The target was a BrnT family toxin from Treponema.

Target sequence: MGKTVIHGNFEWDSDKAETNKKKHGIAFEEILPMFYSPLFWEQLDTAHSTAEETRYWGIARINGFVVVVCNYMEKKRIRIISARISTKEEERRYEEWCKQFYR

Starting nanobody binder, numbered sequentially along the chain: QVQLQESGGGLVQPGGSLRLSCTASESLSNLKTIGWYRQISGKERELVARIYIRLGLEDYSDSVKGRFTITRDNTKNTVYLQMNSLKRGDTAVYYCNALINTPSSMRNIWGQGTQVTVSS

Computed backbone of the complex, before any changes:
Amino acid sequence: MGKTVIHGNFEWDSDKAETNKKKHGIAFEEILPMFYSPLFWEQLDTAHSTAEETRYWGIARINGFVVVVCNYMEKKRIRIISARISTKEEERRYEEWCKQFYR
Amino acid sequence: QVQLQESGGGLVQPGGSLRLSCTASESLSNLKTIGWYRQISGKERELVARIYIRLGLEDYSDSVKGRFTITRDNTKNTVYLQMNSLKRGDTAVYYCNALINTPSSMRNIWGQGTQVTVSS
């Protein structure tokens, strides 16, 4: 367990950020703009949420990839837990959702 | 249906200030974002400022950073746009906008707009 890195409105554990980059090739610093996209969609993560910590799966296209980010609100900051490239199924569902946005 | 009611527009001299208000007909917690766009005559609507409700993030266009501030009052279901150091180029119709994002749909809700005119 590392230390909390604070990056503007965001935060994360330093060891998890390093592990995530090794495992998924994603630096948390690089995907922060996805949270500002109007096409950023998120869904409650009922499997990993608790009474104290409501977790979300967020998804958006950034830097040419569809990225899934697990996050929750830690007081006033968004805490990033993990980020990975979507599966093909997740990408397909995301694209279908985006089509509804333009309707 | 969420409805948005704007107020606060008017005529102001360059360097002056105005405060716009937008009241939603439902709790702000039902929205993904709420904020302000403007339409300068002859141009497309452009973002001015918005708040991401769950995330608490604020987003500003470069042209207004440092001069405009968006704030909210959840108890009144209202957002405010404080516009300081107004310039002639800020003359536009300002629209309140809310975004509803559910698993089954995403919809933009627009107010009627309020005119802001910066002129000496």

All structures and outcomes below are computed predictions, and none was checked by experiment.

## Mutant 1: N101P+S104N

Both mutations lay in the binder's CDR3. The starting design could not be placed reliably on the target, so neither original residue had defined contacts. Predicted binding was essentially unchanged, and the start remained the running best. Binder P101 found no consistent partner, while N104 only grazed target W97 and Q100.

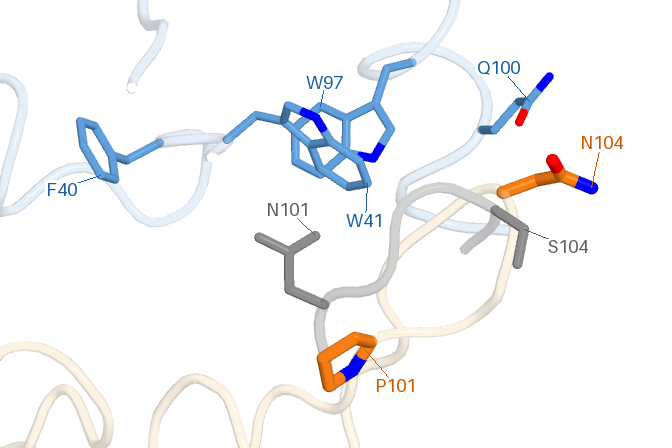
N101P+S104N near target F40, W41, W97 and Q100, with old side chains in gray, new ones in orange and target residues in blue. These views use one predicted model apiece and draw its polar contacts as dashes; the text follows the consensus of the predictions, so the two can differ.

## Mutant 2: Y52S+S104T

This mutant changed CDR2 and CDR3 of the start, again at positions without defined contacts. It was a better predicted binder and became the running best. Binder S52 made no lasting contact and T104 merely brushed target W97 and Q100, so the contacts did not explain the gain.

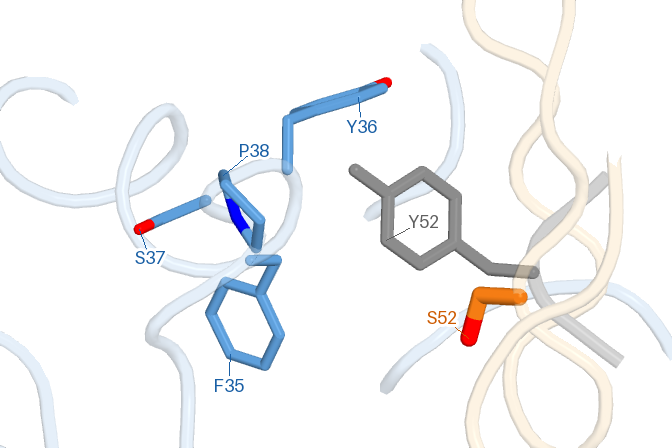
Y52S beside target F35, Y36, S37 and P38.

## Mutant 3: L55M

Binder L55, in CDR2, packed against target I78. With methionine there, the modelled interface deteriorated sharply, and the mutation was dropped. No reliable binding pose remained. Both side chains are hydrophobic, so leucine's compact, branched shape probably suited the site better than a flexible chain.

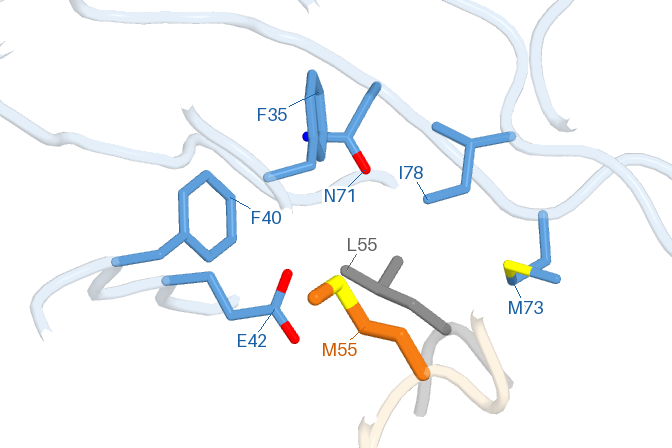
L55M among target F35, F40, E42 and I78.

## Mutant 4: L57E+N101G

Binder L57, in CDR2, rested against target N9, F35, Y36 and I78, while N101 lightly touched target F40, W41 and E42. The pair was expected to reduce affinity greatly and was discarded. The binder could no longer be placed with confidence. A carboxylate on this largely hydrophobic patch was a plausible cause, although glycine may also have loosened CDR3.

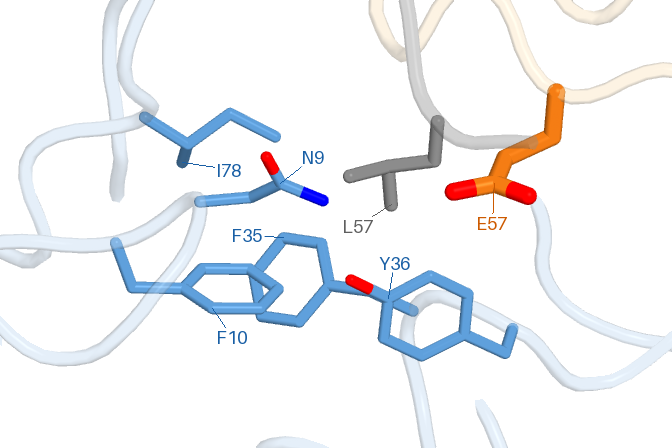
L57E with target N9, F10, F35, Y36 and I78.

## Mutant 5: L55Y+S105L

Binder L55 lay against target I78, and S105, in CDR3, skimmed target W97 and Q100. This mutant was predicted to bind far more weakly, leaving mutant 2 as the running best. Its pose was uncertain. Tyrosine may have been too bulky for the leucine site, but its effect could not be separated from that of S105L.

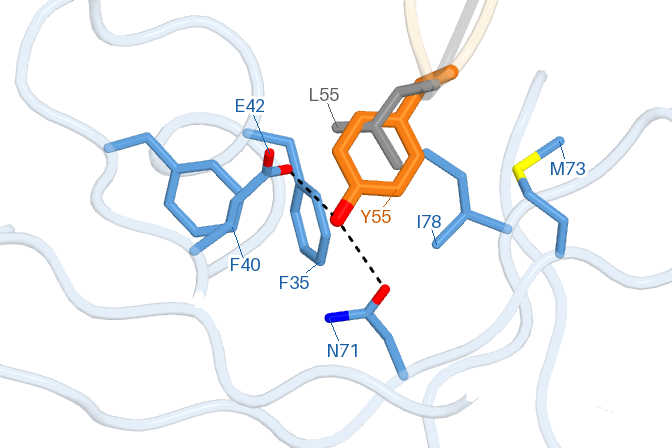
L55Y among target F35, F40, E42 and I78.

## Mutant 6: N101Q

Binder N101 made only marginal contact with target F40, W41 and E42. Lengthening it to glutamine was predicted to be helpful, and this mutant became the running best. Q101 packed against target W41 and hydrogen-bonded to the backbone of E42, although binder R50 lost its hydrogen bond to the target Y36 backbone. The extra methylene probably brought the amide within reach of the target strand.

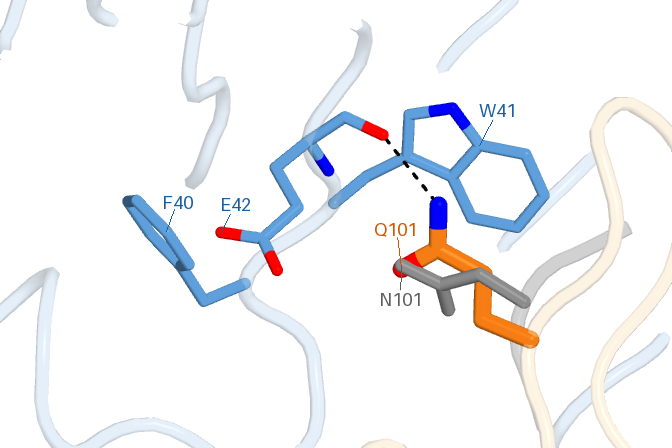
N101Q next to target F40, W41 and E42.

## Mutant 7: R54V

Binder R54, in CDR2, packed against target E42 and Y56, formed a salt bridge with E42 and hydrogen-bonded to N71. The valine mutant was a much poorer predicted binder and was not kept. It had no dependable pose, presumably because valine offered neither the reach nor the charged, hydrogen-bonding tip of arginine.

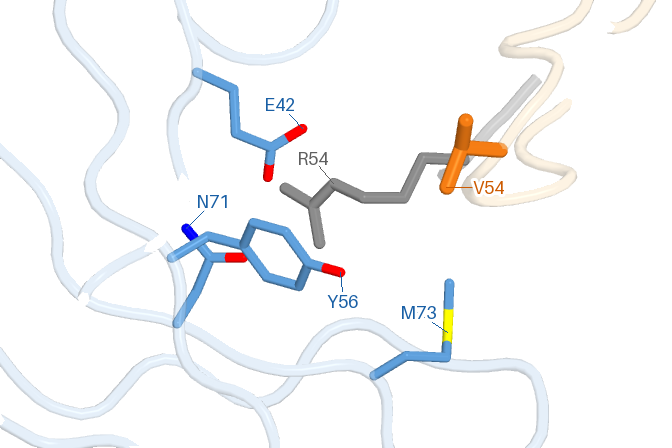
R54V with target E42, Y56, N71 and M73.

## Mutant 8: S52F+M106L

Binder S52 had no stable contact, whereas M106, in CDR3, lay against target W41, W97 and F101. The modelled interface improved, and both mutations were carried forward.

F52 packed against target Y36 and S37, and L106 retained target W97 and F101. Binder K32 (CDR1), L55 and L57 gained packing with target P38, F40 and F10, respectively, while R54 lost its packing with E42. The new ring may have filled empty space and settled CDR2, though neither mutation was tried alone.

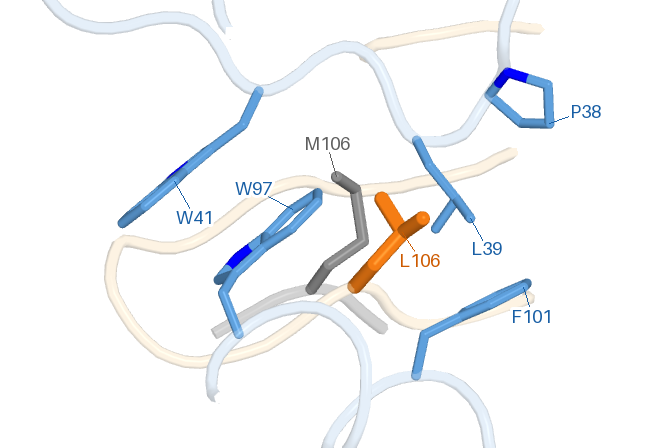
M106L among target P38, W41, W97 and F101.

## Mutant 9: R50Y+S105L

Binder R50, in CDR2, grazed target Y36 and P38, and S105 grazed target W97 and Q100. Together the mutations were predicted to be very harmful, so mutant 8 remained the running best.

Y50 hydrogen-bonded to the target Y36 backbone, while L105 remained peripheral. Binder R54 regained packing with target E42, and the T104 backbone bonded to target Q100. However, binder K32 and L99 both lost their packing against target P38, which may have outweighed those gains.

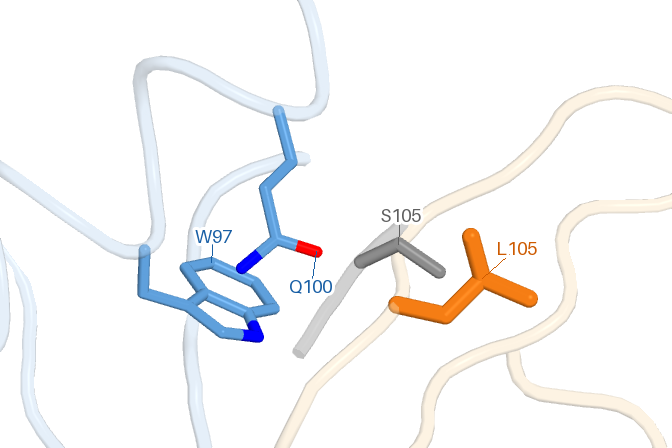
S105L near target W97 and Q100.

## Mutant 10: P103D+N108E

In CDR3, binder P103 barely reached target W41 and W97, and N108 barely reached target F101. The doubly acidic mutant was predicted to bind more tightly and took over as the running best. Both new side chains stayed marginal, but the binder S105 backbone gained a hydrogen bond to target W97. The benefit may have been indirect, perhaps through a change in loop shape once proline was removed.

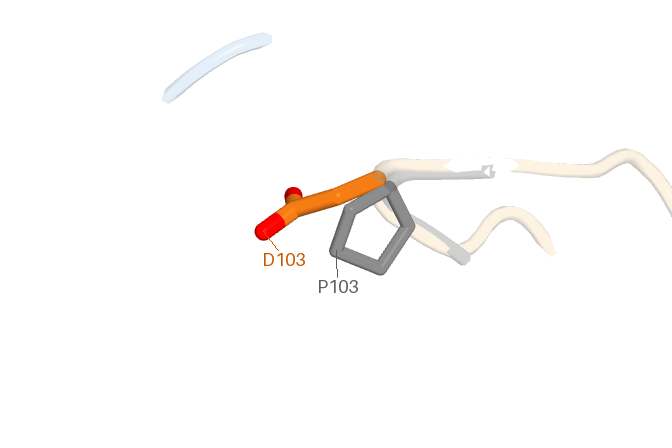
P103D, with no target residue close enough to be drawn.

## Mutant 11: E58I+S105Y

Binder E58, in CDR2, brushed target Y36, and S105 hydrogen-bonded through its backbone to target W97. The combination was expected to enhance affinity and became the running best.

I58 still only brushed target Y36, whereas Y105 packed against target Q100 and Y102. Binder L106 gained backbone-to-backbone hydrogen bonds with those same two residues, and E108 packed against target F101. The aromatic ring may have aligned CDR3 with the target's C-terminal segment.

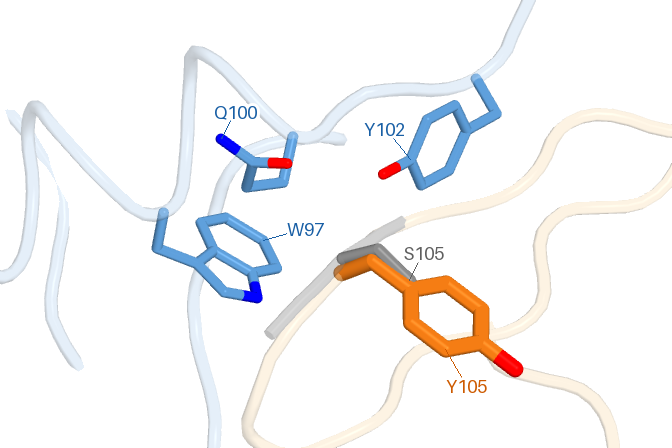
S105Y beside target W97, Q100 and Y102.

## Mutant 12: L106F

Binder L106 packed against target W97 and F101 and paired its backbone with target Q100 and Y102. Phenylalanine made the design a far poorer predicted binder and was rejected.

F106 contacted target L39, F40, W41 and F101, but the backbone bonds disappeared. Binder K32 lost its packing with target P38, and binder Q101 and T102 lost contacts with target W97. The larger side chain seemed to fit only by displacing the loop.

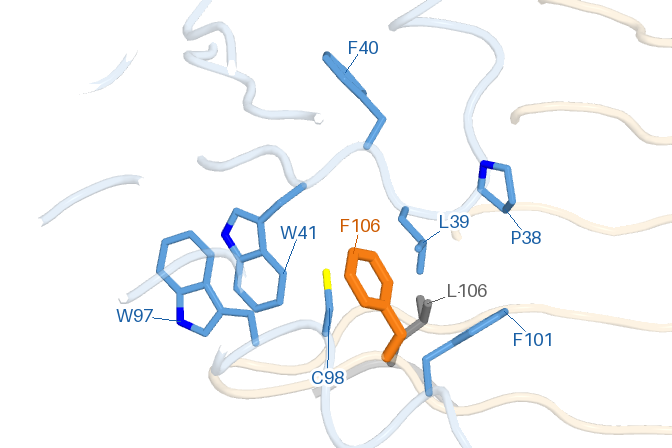
L106F among target L39, F40, W41, W97 and F101.

## Mutant 13: R54K+L55F

Binder R54 engaged target E42, Y56 and N71, while L55 packed against target F35, F40 and I78. The modelled interface deteriorated markedly, and neither mutation was retained.

K54 kept the E42 salt bridge and Y56 packing but not the hydrogen bond to N71. F55 kept leucine's partners and added target E42, against which binder Q101 no longer packed. Lysine's more limited hydrogen bonding, crowding by the ring, or both could have been responsible.

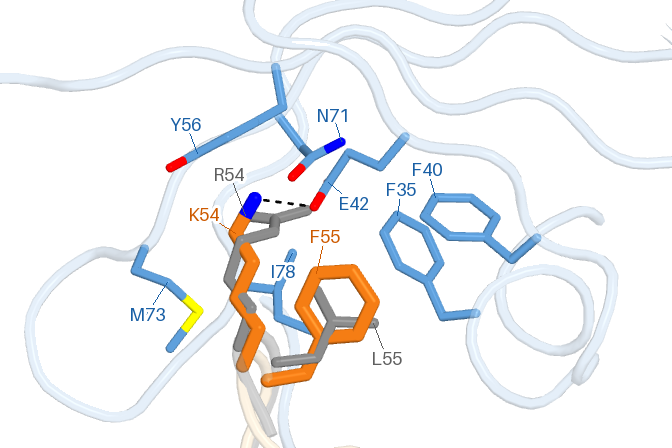
R54K+L55F with target F35, F40, E42, Y56, N71 and I78.

## Mutant 14: L106I+R107F

In CDR3, binder L106 contacted target W97, Q100, F101 and Y102, and R107 lay against target Y102. This mutant was predicted to bind more weakly and was set aside.

I106 preserved the packing but lost the backbone bond to target Q100, and F107 scarcely reached target Y102. Also lost were binder K32's salt bridge to target E42 and the packing of binder R50 and E108 against target P38 and F101, respectively. Isoleucine's branching near the backbone may have strained the pairing, though R107F could also have contributed.

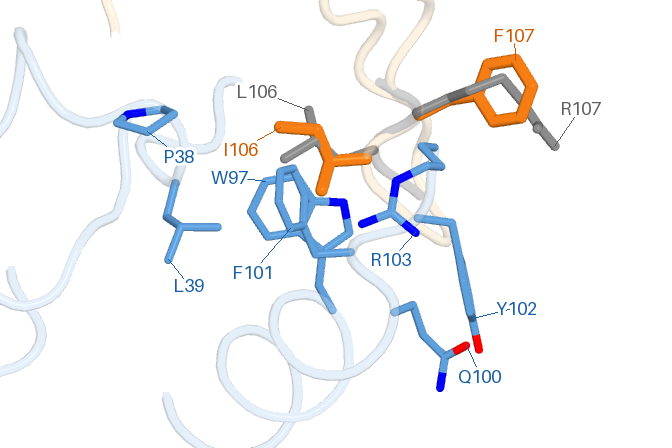
L106I+R107F near target W97, Q100, F101 and Y102.

## Mutant 15: Y105S

Binder Y105 packed against target Q100 and Y102. Restoring the original serine was expected to reduce affinity substantially, so tyrosine was kept.

S105 only skimmed target W97 and Q100. Binder L106 lost both backbone bonds, and E108 lost its own backbone bond to target Y102. This reversion isolated the value of Y105 and suggested that its ring held the neighboring backbone in register.

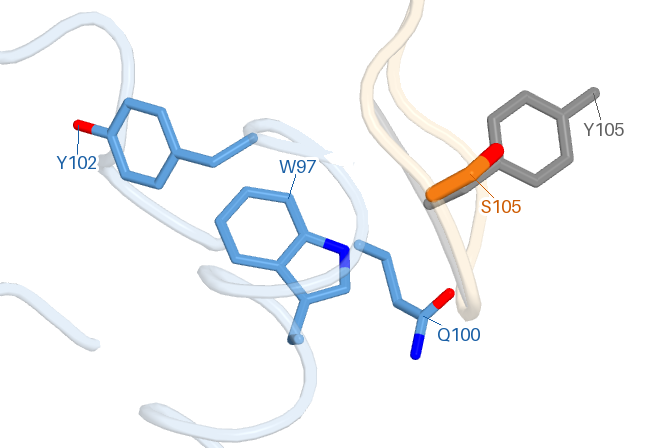
Y105S beside target W97, Q100 and Y102.

## Mutant 16: R54L

Binder R54 formed a salt bridge with target E42, packed against Y56 and hydrogen-bonded to N71. Leucine was predicted to be harmful, and the running best stood.

L54 packed against target E42 and Y56 but made neither polar interaction. Binder D59, T102 and Y105 gained contacts with target Y36, W41 and W97, respectively, while binder R50, L55 and Q101 lost packing with target P38, F40 and E42. Packing alone apparently could not replace arginine's polar bonds.

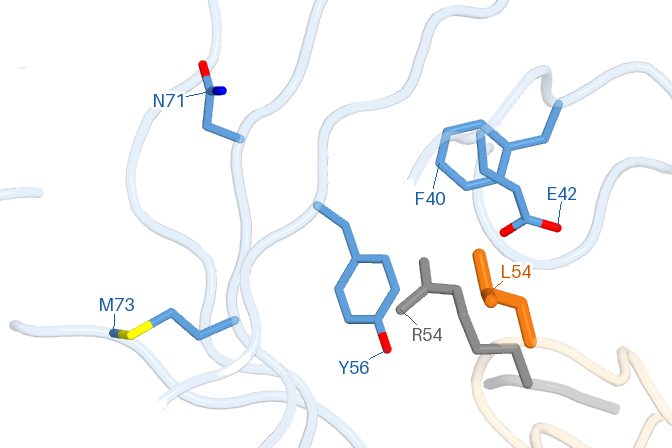
R54L with target F40, E42, Y56 and N71.

## Final design

The overall best was mutant 11, which carried Y52F+E58I+N101Q+P103D+S104T+S105Y+M106L+N108E. It was a far better predicted binder than the start and had a confidently modelled interface.

Final sequence: QVQLQESGGGLVQPGGSLRLSCTASESLSNLKTIGWYRQISGKERELVARIFIRLGLIDYSDSVKGRFTITRDNTKNTVYLQMNSLKRGDTAVYYCNALIQTDTYLREIWGQGTQVTVSS

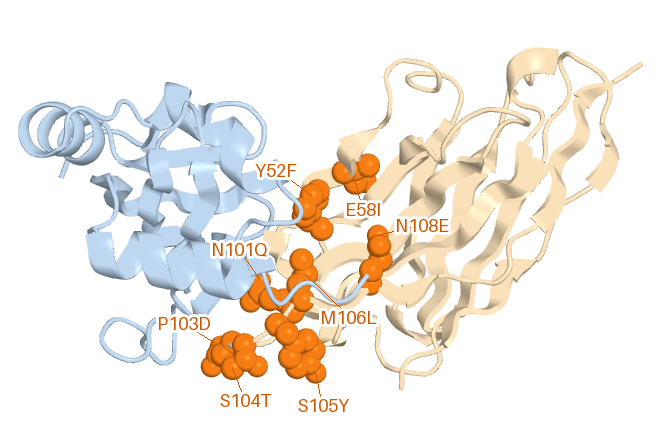
The final complex, with the target in pale blue, the binder in pale orange and side chains that differ from the start as orange spheres.

In CDR2, the predictions favored leucines at binder positions 55 and 57 against the hydrophobic patch around target F35, F40 and I78, with F52 over target Y36 and S37. They favored arginine at 54, which reached target E42, Y56 and N71 together. Binder K32 added a second salt bridge to target E42, and joined R50 and L99 around target P38.

In CDR3, they favored glutamine at binder position 101 to reach the target E42 backbone, tyrosine at 105 against target Q100 and Y102, and leucine at 106 against target W97 and F101. Binder L106 and E108 paired their backbones with the target's C-terminal segment, where E108 also formed a salt bridge with target R103.

The predictions disfavored valine or leucine at binder position 54, methionine at 55, serine at 105 and phenylalanine at 106. Lysine at 54, aromatic residues at 55 and an acid at 57 also fared poorly, though only alongside other mutations. Overall, the models favored side chains that fitted the hydrophobic surfaces without disturbing the polar bonds around target E42 or the backbone pairing of CDR3.